A tyrosine, offering both an aromatic ring and a hydrogen-bonding hydroxyl, sits among hydrophobic side chains and lysines on a helical face of a beta-lactamase from Sulfurimonas. That face was the target for a 67-residue minibinder, which was altered one swap at a time. All structures and outcomes described here were computed rather than measured, so they are plausible but untested predictions.

Target sequence: MRKIIYILSIMLFTTAHAYNMEDFEFYTEACKRNDYVSCSHLAIIYEENIIVKQDMKKAFNLYSKACGGDYAFACHNVAVTYSKSNNQALKDIALKFYDKACDGGYTESCIHLGRLHRDSHTLNRDYKKAKEYFAKACEGNNRLGCKEERILEESGY

Starting binder: MLTTEEQFEEFVEENGEIIREEVEKLLKKNKIDVNLSDLDDDEIVVIFKAFSADGLYKMFEEYLEEQ

Backbone model:
């Protein structure tokens, strides 16, 4: 009981607030009206298994709807889900969703893509691609992106 | 009769080939090389939603008008 309360308190302190049943009802109705931010909140509620029984498939469908409405955070979550698939084609699609999220201003996706291209065993052009993604993150005020961009620039990329 | 969700499931089941053709077009336009035969209908719908939610719902609305 104390661990659950502590976890919820951390979420309220760092992310906004813990969801309740009133939030669930609100986001359900708002998502029906294509409030894509609300669709993403509803997806989180279905992932958490706190207010309603966990439904990862419904959560993913809601993130996908929100991503189709160009909500970058939701596109990131679509990408994360596909990146964990056993299907290589879906893993390849995940890269496009990370790119869509990064272009939409969700800088964690930019960092992920930068790291992916930096850690490749291919030619020097991968480091240039990594720098481009880190630069996008930096433009979005991600301090790690600025640091990584500078490191690659100082290395000659 | 049927709920909206049940009607959508029927739409997907009855129009699976057309839906997959549209997703294939969307993926080719975005330079994604995917074997769609490895994906189930739910995965296809998710991809369609993520690339063109409005397009998918327009197809569904047209299906409903033809019923």
């Amino acid at each position: 009981m104390r661990k659950i309360i502590y976890i919820l308190s951390i979420m309220l302190f760092t992310t906004a607030h813990a969801y309740n049943m009133e939030d669930f009802e609100f986001y359900t109705e708002a998502c029906k009206r294509n409030d894509y931010v609300s669709c993403s909140h509803l997806a989180i509620i279905y992932e958490e298994n706190i207010i309603v029984k966990q439904d990862m498939k419904k959560a993913f469908n809601l993130y996908s709807k929100a991503c189709g409405g160009d909500y970058a955070f939701a596109c990131h979550n679509v990408a994360v889900t596909y990146s964990k698939s056993n299907n290589q084609a879906l893993k390849d699609i995940a890269l496009k969703f990370y790119d869509k999220a990064c272009d939409g201003g969700y800088t964690e996706s930019c960092i992920h893509l930068g790291r992916l291209h930096r850690d490749s065993h291919t030619l020097n052009r991968d480091y240039k691609k990594a720098k481009e993604y880190f630069a996008k993150a930096c433009e979005g005020n991600n301090r790690l992106g600025c640091k990584e961009e500078r490191i690659l620039e100082e290395s000659g990329y | 009769m049927l709920t909206t969700e049940e009607q959508f499931e029927e739409f997907v089941e009855e129009n699976g080939e057309i839906i997959r053709e549209e997703v294939e077009k969307l993926l080719k336009k975005n330079k994604i090389d995917v074997n769609l035969s490895d994906l189930d209908d739910d995965e296809i719908v998710v991809i369609f939603k993520a690339f063109s939610a409005d397009g998918l719902y327009k197809m569904f609305e047209e299906y409903l008008e033809e019923q």

In the starting model, a binder loop laid Ile32, Val34 and Leu39 across the target's Ala89, Leu90, Ile93 and Lys96. From the binder's second helix, Asp42 formed a salt bridge with target Lys57, while Val46, Ile47 and Lys49 touched target Phe60, Ile93 and Ser64, respectively. Binder Ala50 and Phe51 rested against target Phe97.

The first round changed isoleucine 47 to glutamate and was flagged for a possible loss of predicted affinity. The isoleucine had leaned from the second helix onto target Ile93, but with glutamate the binder could not be placed reliably. A likely reason is that a carboxylate pays dearly for leaving water, and a hydrocarbon neighbor offers nothing in return. The starting design was kept.

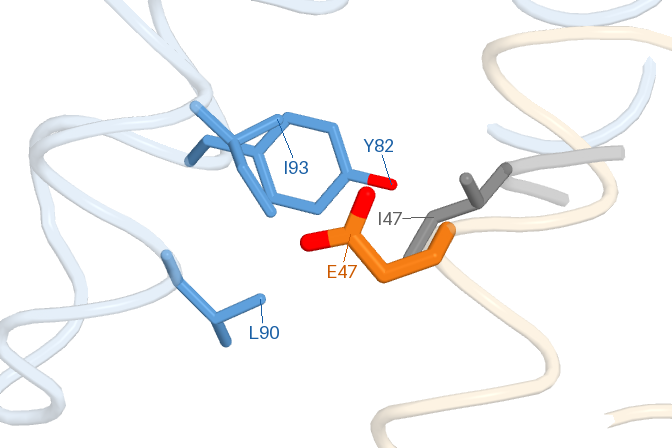
Binder isoleucine 47 (gray) to glutamate (orange), with the target's Tyr82, Leu90 and Ile93 in blue. Dashes in these pictures mark polar contacts in a single prediction; the text follows the consensus of the predictions, so the two can differ.

With leucine 39 to valine, in the loop, predicted binding improved greatly over the starting design. Valine kept the leucine's contact with target Leu90, and the gains appeared elsewhere: binder Asn30 hydrogen-bonded to target Lys96, binder Asp38 did so to target Asn87, and binder Val34 reached target Asp92. The shorter side chain may have let the whole loop settle more snugly. This swap was carried forward.

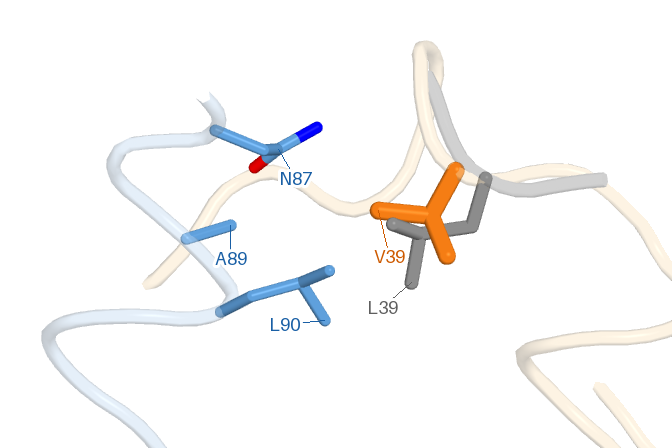
Leucine 39 to valine, with target Asn87, Ala89 and Leu90.

Changing isoleucine 32 to valine, in the same loop, seemed to help in the model. In the best design so far, the isoleucine touched only target Lys96, whereas valine touched both Lys96 and Ile93. Valine keeps isoleucine's branched shape with one carbon fewer, which apparently fitted better between the target's isoleucine and the hydrocarbon stem of its lysine. Val32 joined Val39 in the binder.

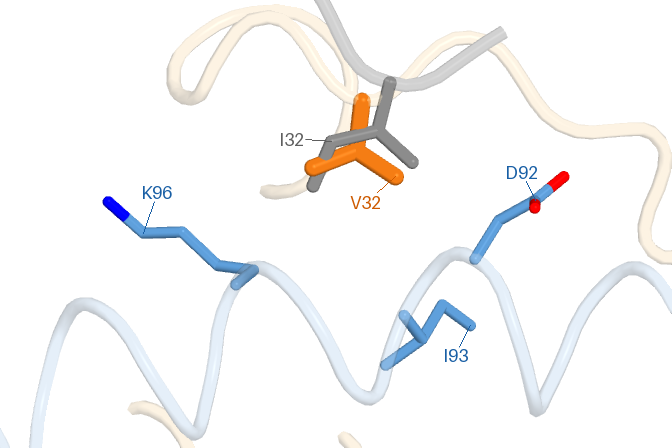
Isoleucine 32 to valine, with target Asp92, Ile93 and Lys96.

The next variant took valine 39 to methionine, and its computed affinity fell far below that of the best design so far. Methionine reached target Ala89 as well as Leu90. However, binder Asn30 lost its hydrogen bond to target Lys96, and binder Glu43 lost its hydrogen bond and packing with target Tyr82. Together with the leucine result, this suggests that a longer side chain here disturbs the fit nearby. Valine stayed.

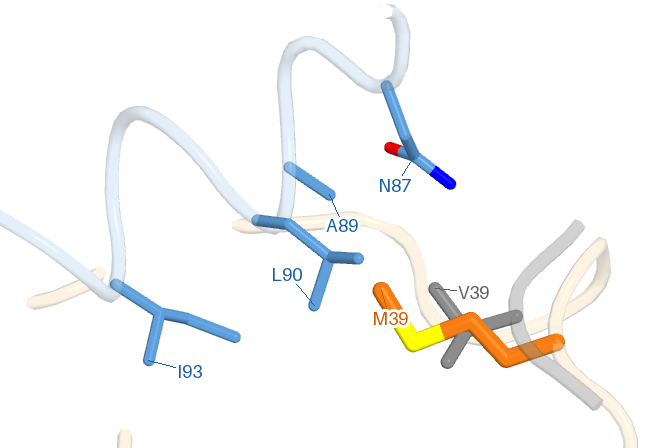
Valine 39 to methionine, with target Asn87, Ala89, Leu90 and Ile93.

Checked in silico, glutamate 43 to leucine looked like a major downgrade. From the second helix, the glutamate had lain against target Tyr82 and Leu90 and hydrogen-bonded to the tyrosine. Leucine retained only the Leu90 contact. Binder Val39 also came away from target Leu90, and the backbone hydrogen bond between binder Ala53 and target Gly68 disappeared. The tyrosine's hydroxyl probably favors a polar partner, which leucine cannot supply, and the swap was dropped.

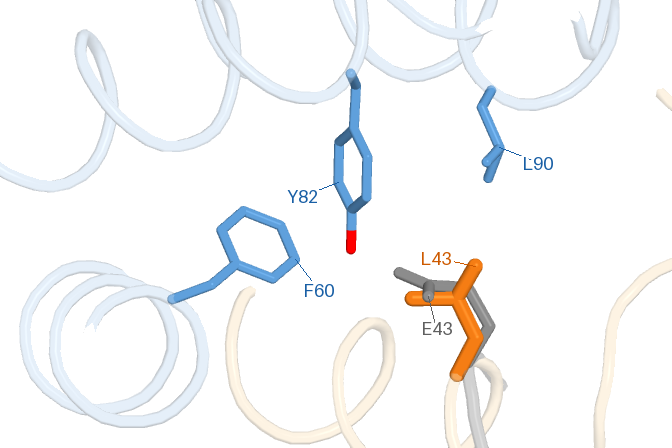
Glutamate 43 to leucine, with target Phe60, Tyr82 and Leu90.

Phenylalanine 51 to glutamine, further along that helix, drew a flag for a possible drop in modelled affinity. The ring had covered target Lys96 and Phe97. Glutamine kept the Phe97 contact and the backbone hydrogen bond to target Lys100, but let go of Lys96. Binder Asn30, Val32 and Val34 also lost their respective links to target Lys96, Ile93 and Ala89. The broad nonpolar ring may therefore help seat the loop, and it remained in place.

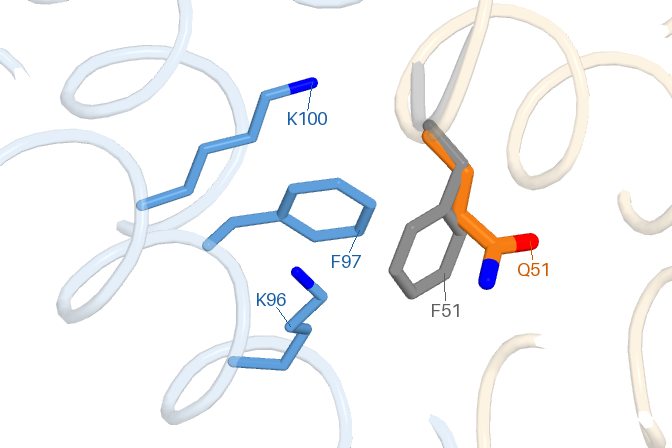
Phenylalanine 51 to glutamine, with target Lys96, Phe97 and Lys100.

On changing glutamate 43 to lysine, predicted binding deteriorated sharply against the best design so far. Where glutamate had engaged target Tyr82 and Leu90, lysine gave no dependable model of the complex. The swap removed a hydrogen-bond acceptor and brought positive charge toward a lysine-rich face, and either could have contributed. Glutamate was retained.

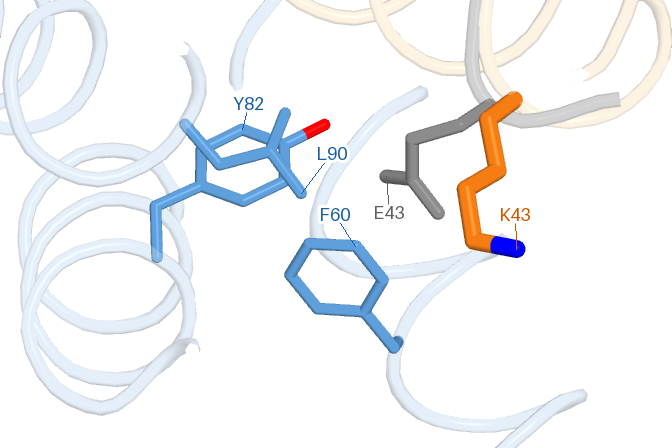
Glutamate 43 to lysine, with target Phe60, Tyr82 and Leu90.

The valine 46 to serine swap, in the second helix, seemed to do little for predicted binding. Serine still touched target Phe60 and added a hydrogen bond to target Asn61. Other gains included a salt bridge from binder Asp42 to target Lys57, seen at the start but since lost, while binder Ala53 gave up its backbone bond to target Gly68. These changes may have cancelled out, and serine was not adopted.

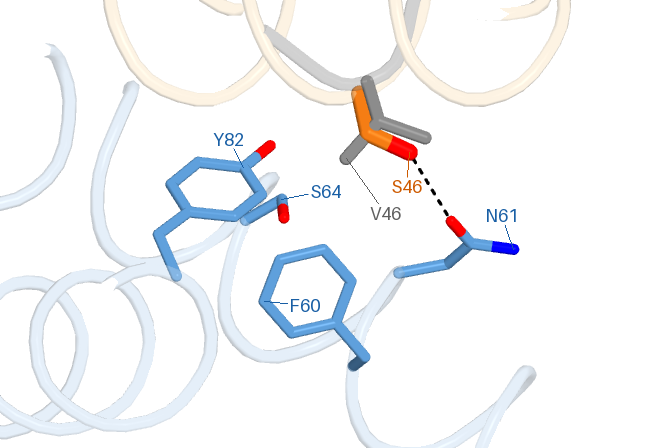
Valine 46 to serine, with target Phe60, Asn61, Ser64 and Tyr82.

A variant with alanine 53 to valine, in the loop after the second helix, roughly matched the best design so far in computed affinity. Both residues touched target Tyr36 and Gly68 and made the same backbone hydrogen bond to that glycine, so the extra methyl groups apparently found little to do. A new hydrogen bond from binder Tyr57 to target Lys65 brought no evident benefit. Alanine stayed.

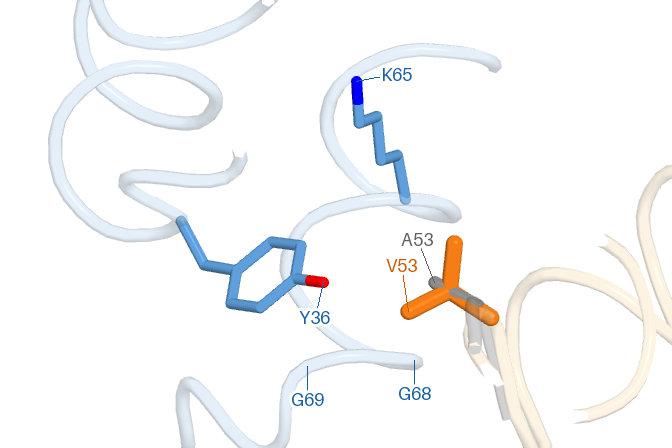
Alanine 53 to valine, with target Tyr36, Lys65, Gly68 and Gly69.

When modelled, valine 46 to glycine looked like a wash. Glycine gave up target Phe60 and only grazed target Ser64 and Tyr82. That tyrosine exchanged its hydrogen bond with binder Glu43 for one with the backbone of binder Ile47. Binder Ala50 met target Cys67, while binder Val32 and Val39 slipped off target Ile93 and Leu90. The interface seemed able to rearrange around the gap, implying that the valine contributed little. The swap was set aside.

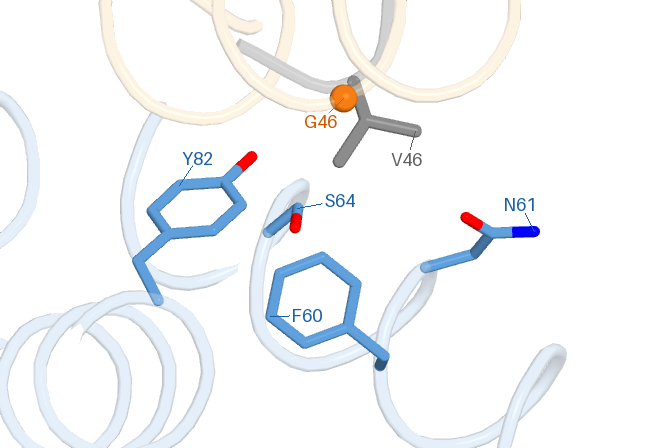
Valine 46 to glycine, with target Phe60, Asn61, Ser64 and Tyr82.

Valine 46 to phenylalanine was flagged for a possible gain in predicted affinity. Valine had reached only target Phe60, but the ring spread across Lys57, Phe60 and Asn61. Binder Asp42 regained its salt bridge to target Lys57 and binder Ala50 met target Cys67, though binder Lys49 left target Lys65. Serine had produced those same two gains without improving the outcome, so the ring's wider coverage is the likelier explanation. Phe46 was carried forward, a reminder that a position indifferent to shrinking can still reward growth.

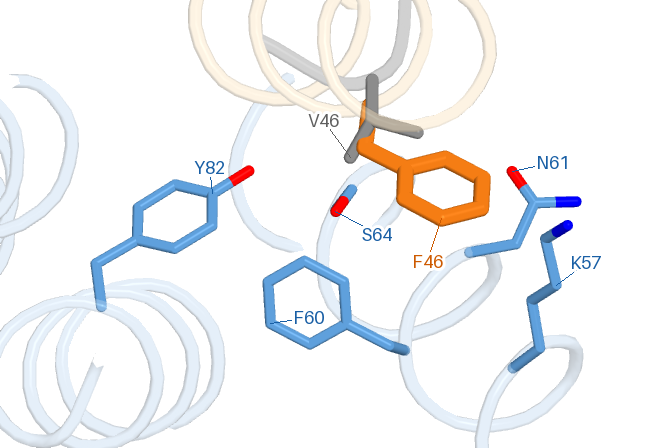
Valine 46 to phenylalanine, with target Lys57, Phe60, Asn61, Ser64 and Tyr82.

With glutamate 43 to arginine, expected binding fell steeply relative to the new best design so far. The glutamate had still been holding target Tyr82 and Leu90, and no trustworthy arrangement emerged for its replacement. Arginine is long and hydrogen-bonds readily, but it is a positively charged donor. Alongside leucine and lysine, it pointed to a preference for an acidic acceptor here, and it was discarded.

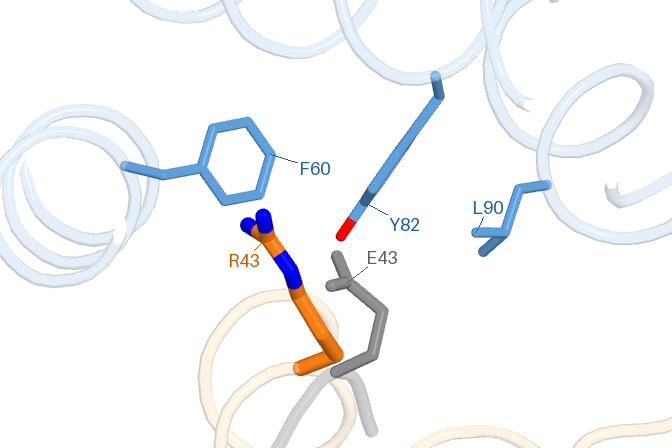
Glutamate 43 to arginine, with the variant laid onto the earlier design's pose beside target Phe60, Tyr82 and Leu90.

Swapping lysine 49 to leucine, in the second helix, seemed to make no real difference to the prediction. Lysine had hydrogen-bonded to target Asn61 and touched Ser64, whereas leucine lay against Asn61, Ser64 and Lys65. Binder Asp54 gained a hydrogen bond to target Tyr36, but binder Ala53 lost both that tyrosine and its backbone bond to target Gly68. This was apparently an even trade, and lysine was kept.

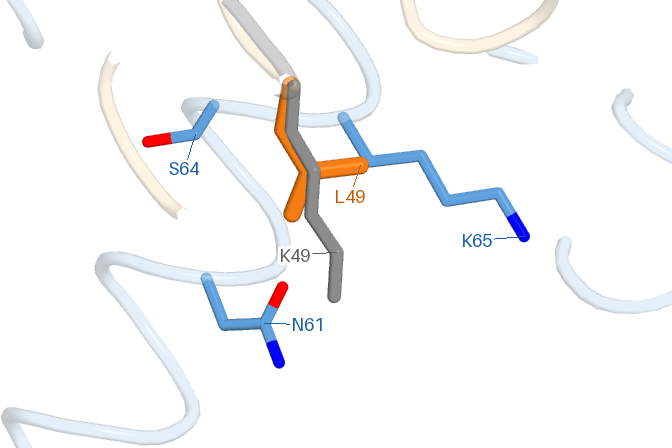
Lysine 49 to leucine, with target Asn61, Ser64 and Lys65.

The variant carrying glutamate 5 to phenylalanine was about level with the best design so far in modelled affinity. Neither side chain made lasting contact with the target from this position in the first helix. An aromatic ring presumably adds little without a surface to rest on, and the swap was not kept.

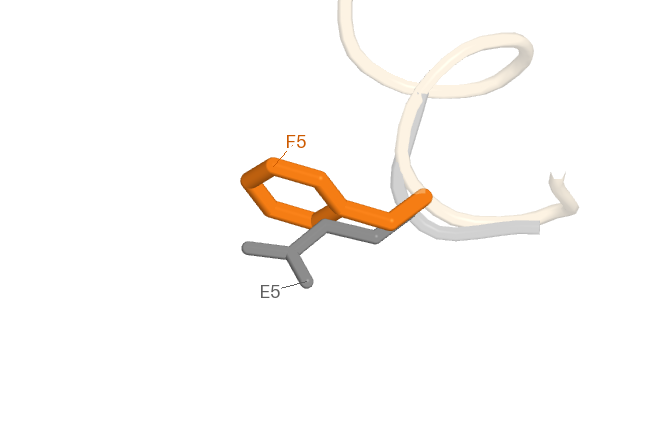
Glutamate 5 to phenylalanine, with no target residue close enough to draw.

Tested by computation, isoleucine 18 to glutamate looked like neither an upgrade nor a downgrade. This first-helix position had no stable target contact before or after. Binder Phe46 picked up target Tyr6, outside the main site, to no clear effect. Unlike at position 47, the new charge probably stayed clear of the interface. Isoleucine remained.

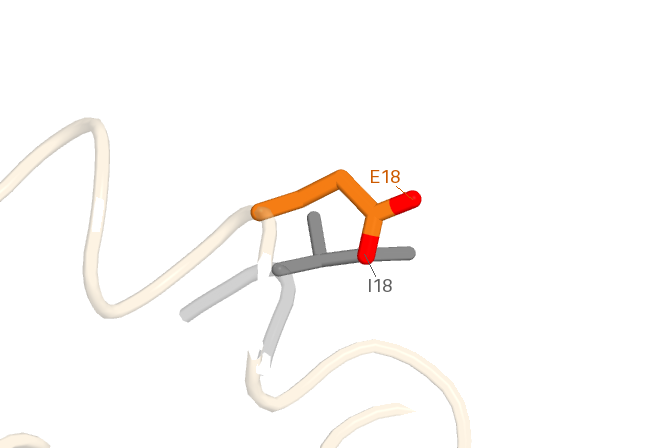
Isoleucine 18 to glutamate, with no target residue near enough to show.

Tyrosine 57 to threonine, in the binder's third helix, was flagged as possibly neutral for predicted affinity. Neither residue engaged the target consistently. Binder Ala53 stopped packing against target Tyr36 and Gly68, an indirect change that the contacts do not explain. The tyrosine stayed.

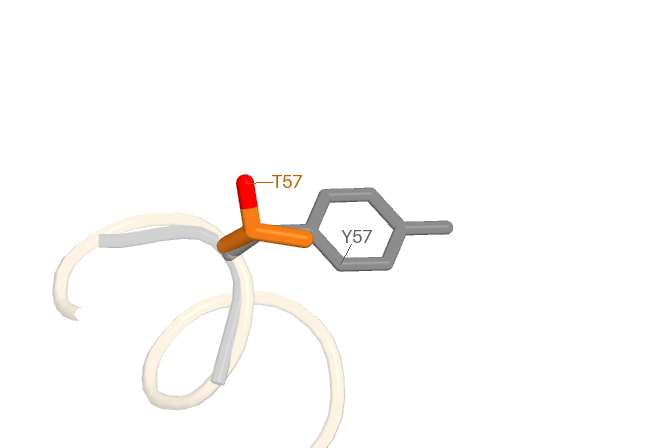
Binder tyrosine 57 to threonine, with no target residue within drawing range.

The best design overall combined leucine 39 to valine, isoleucine 32 to valine and valine 46 to phenylalanine. It was predicted to bind far better than the start, and its interface was modelled with confidence.

Final binder: MLTTEEQFEEFVEENGEIIREEVEKLLKKNKVDVNLSDVDDDEIVFIFKAFSADGLYKMFEEYLEEQ

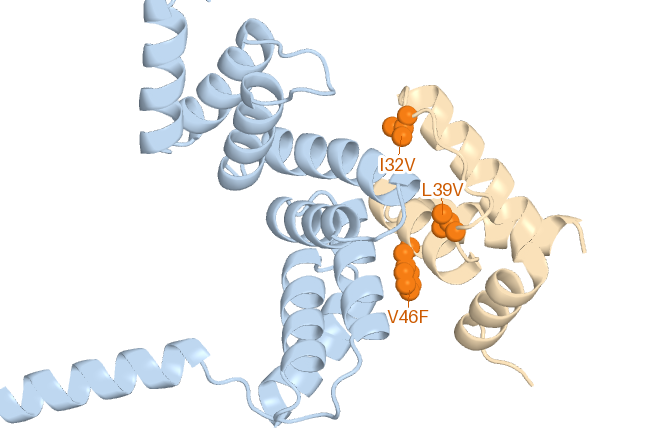
The whole final complex, with the target in pale blue, the binder in pale orange and the changed binder side chains Val32, Val39 and Phe46 as orange spheres.

Against the target's Ala89, Leu90 and Ile93, the predictions favored a binder loop of compact, branched hydrophobic residues: Val32, the unchanged Val34 and especially Val39. Hydrogen bonds flanked this patch, from binder Asn30 to target Lys96 and from binder Asp38 to target Asn87.

Along the binder's second helix, they favored glutamate at 43 to meet target Tyr82, a large aromatic at 46 to cover target Lys57, Phe60 and Asn61, a hydrophobic residue at 47, and phenylalanine at 51 against target Lys96 and Phe97. Binder Asp42 paired with target Lys57, and backbone hydrogen bonds reached target Gly68 and Lys100, though no round isolated their worth.

Swaps at binder positions 49 and 53, or away from the interface at 5, 18 and 57, offered no predicted gain. The choices to avoid, according to the predictions, were longer side chains at 39, a negative charge at 47, a polar replacement for the ring at 51, and leucine or a positive charge in place of Glu43.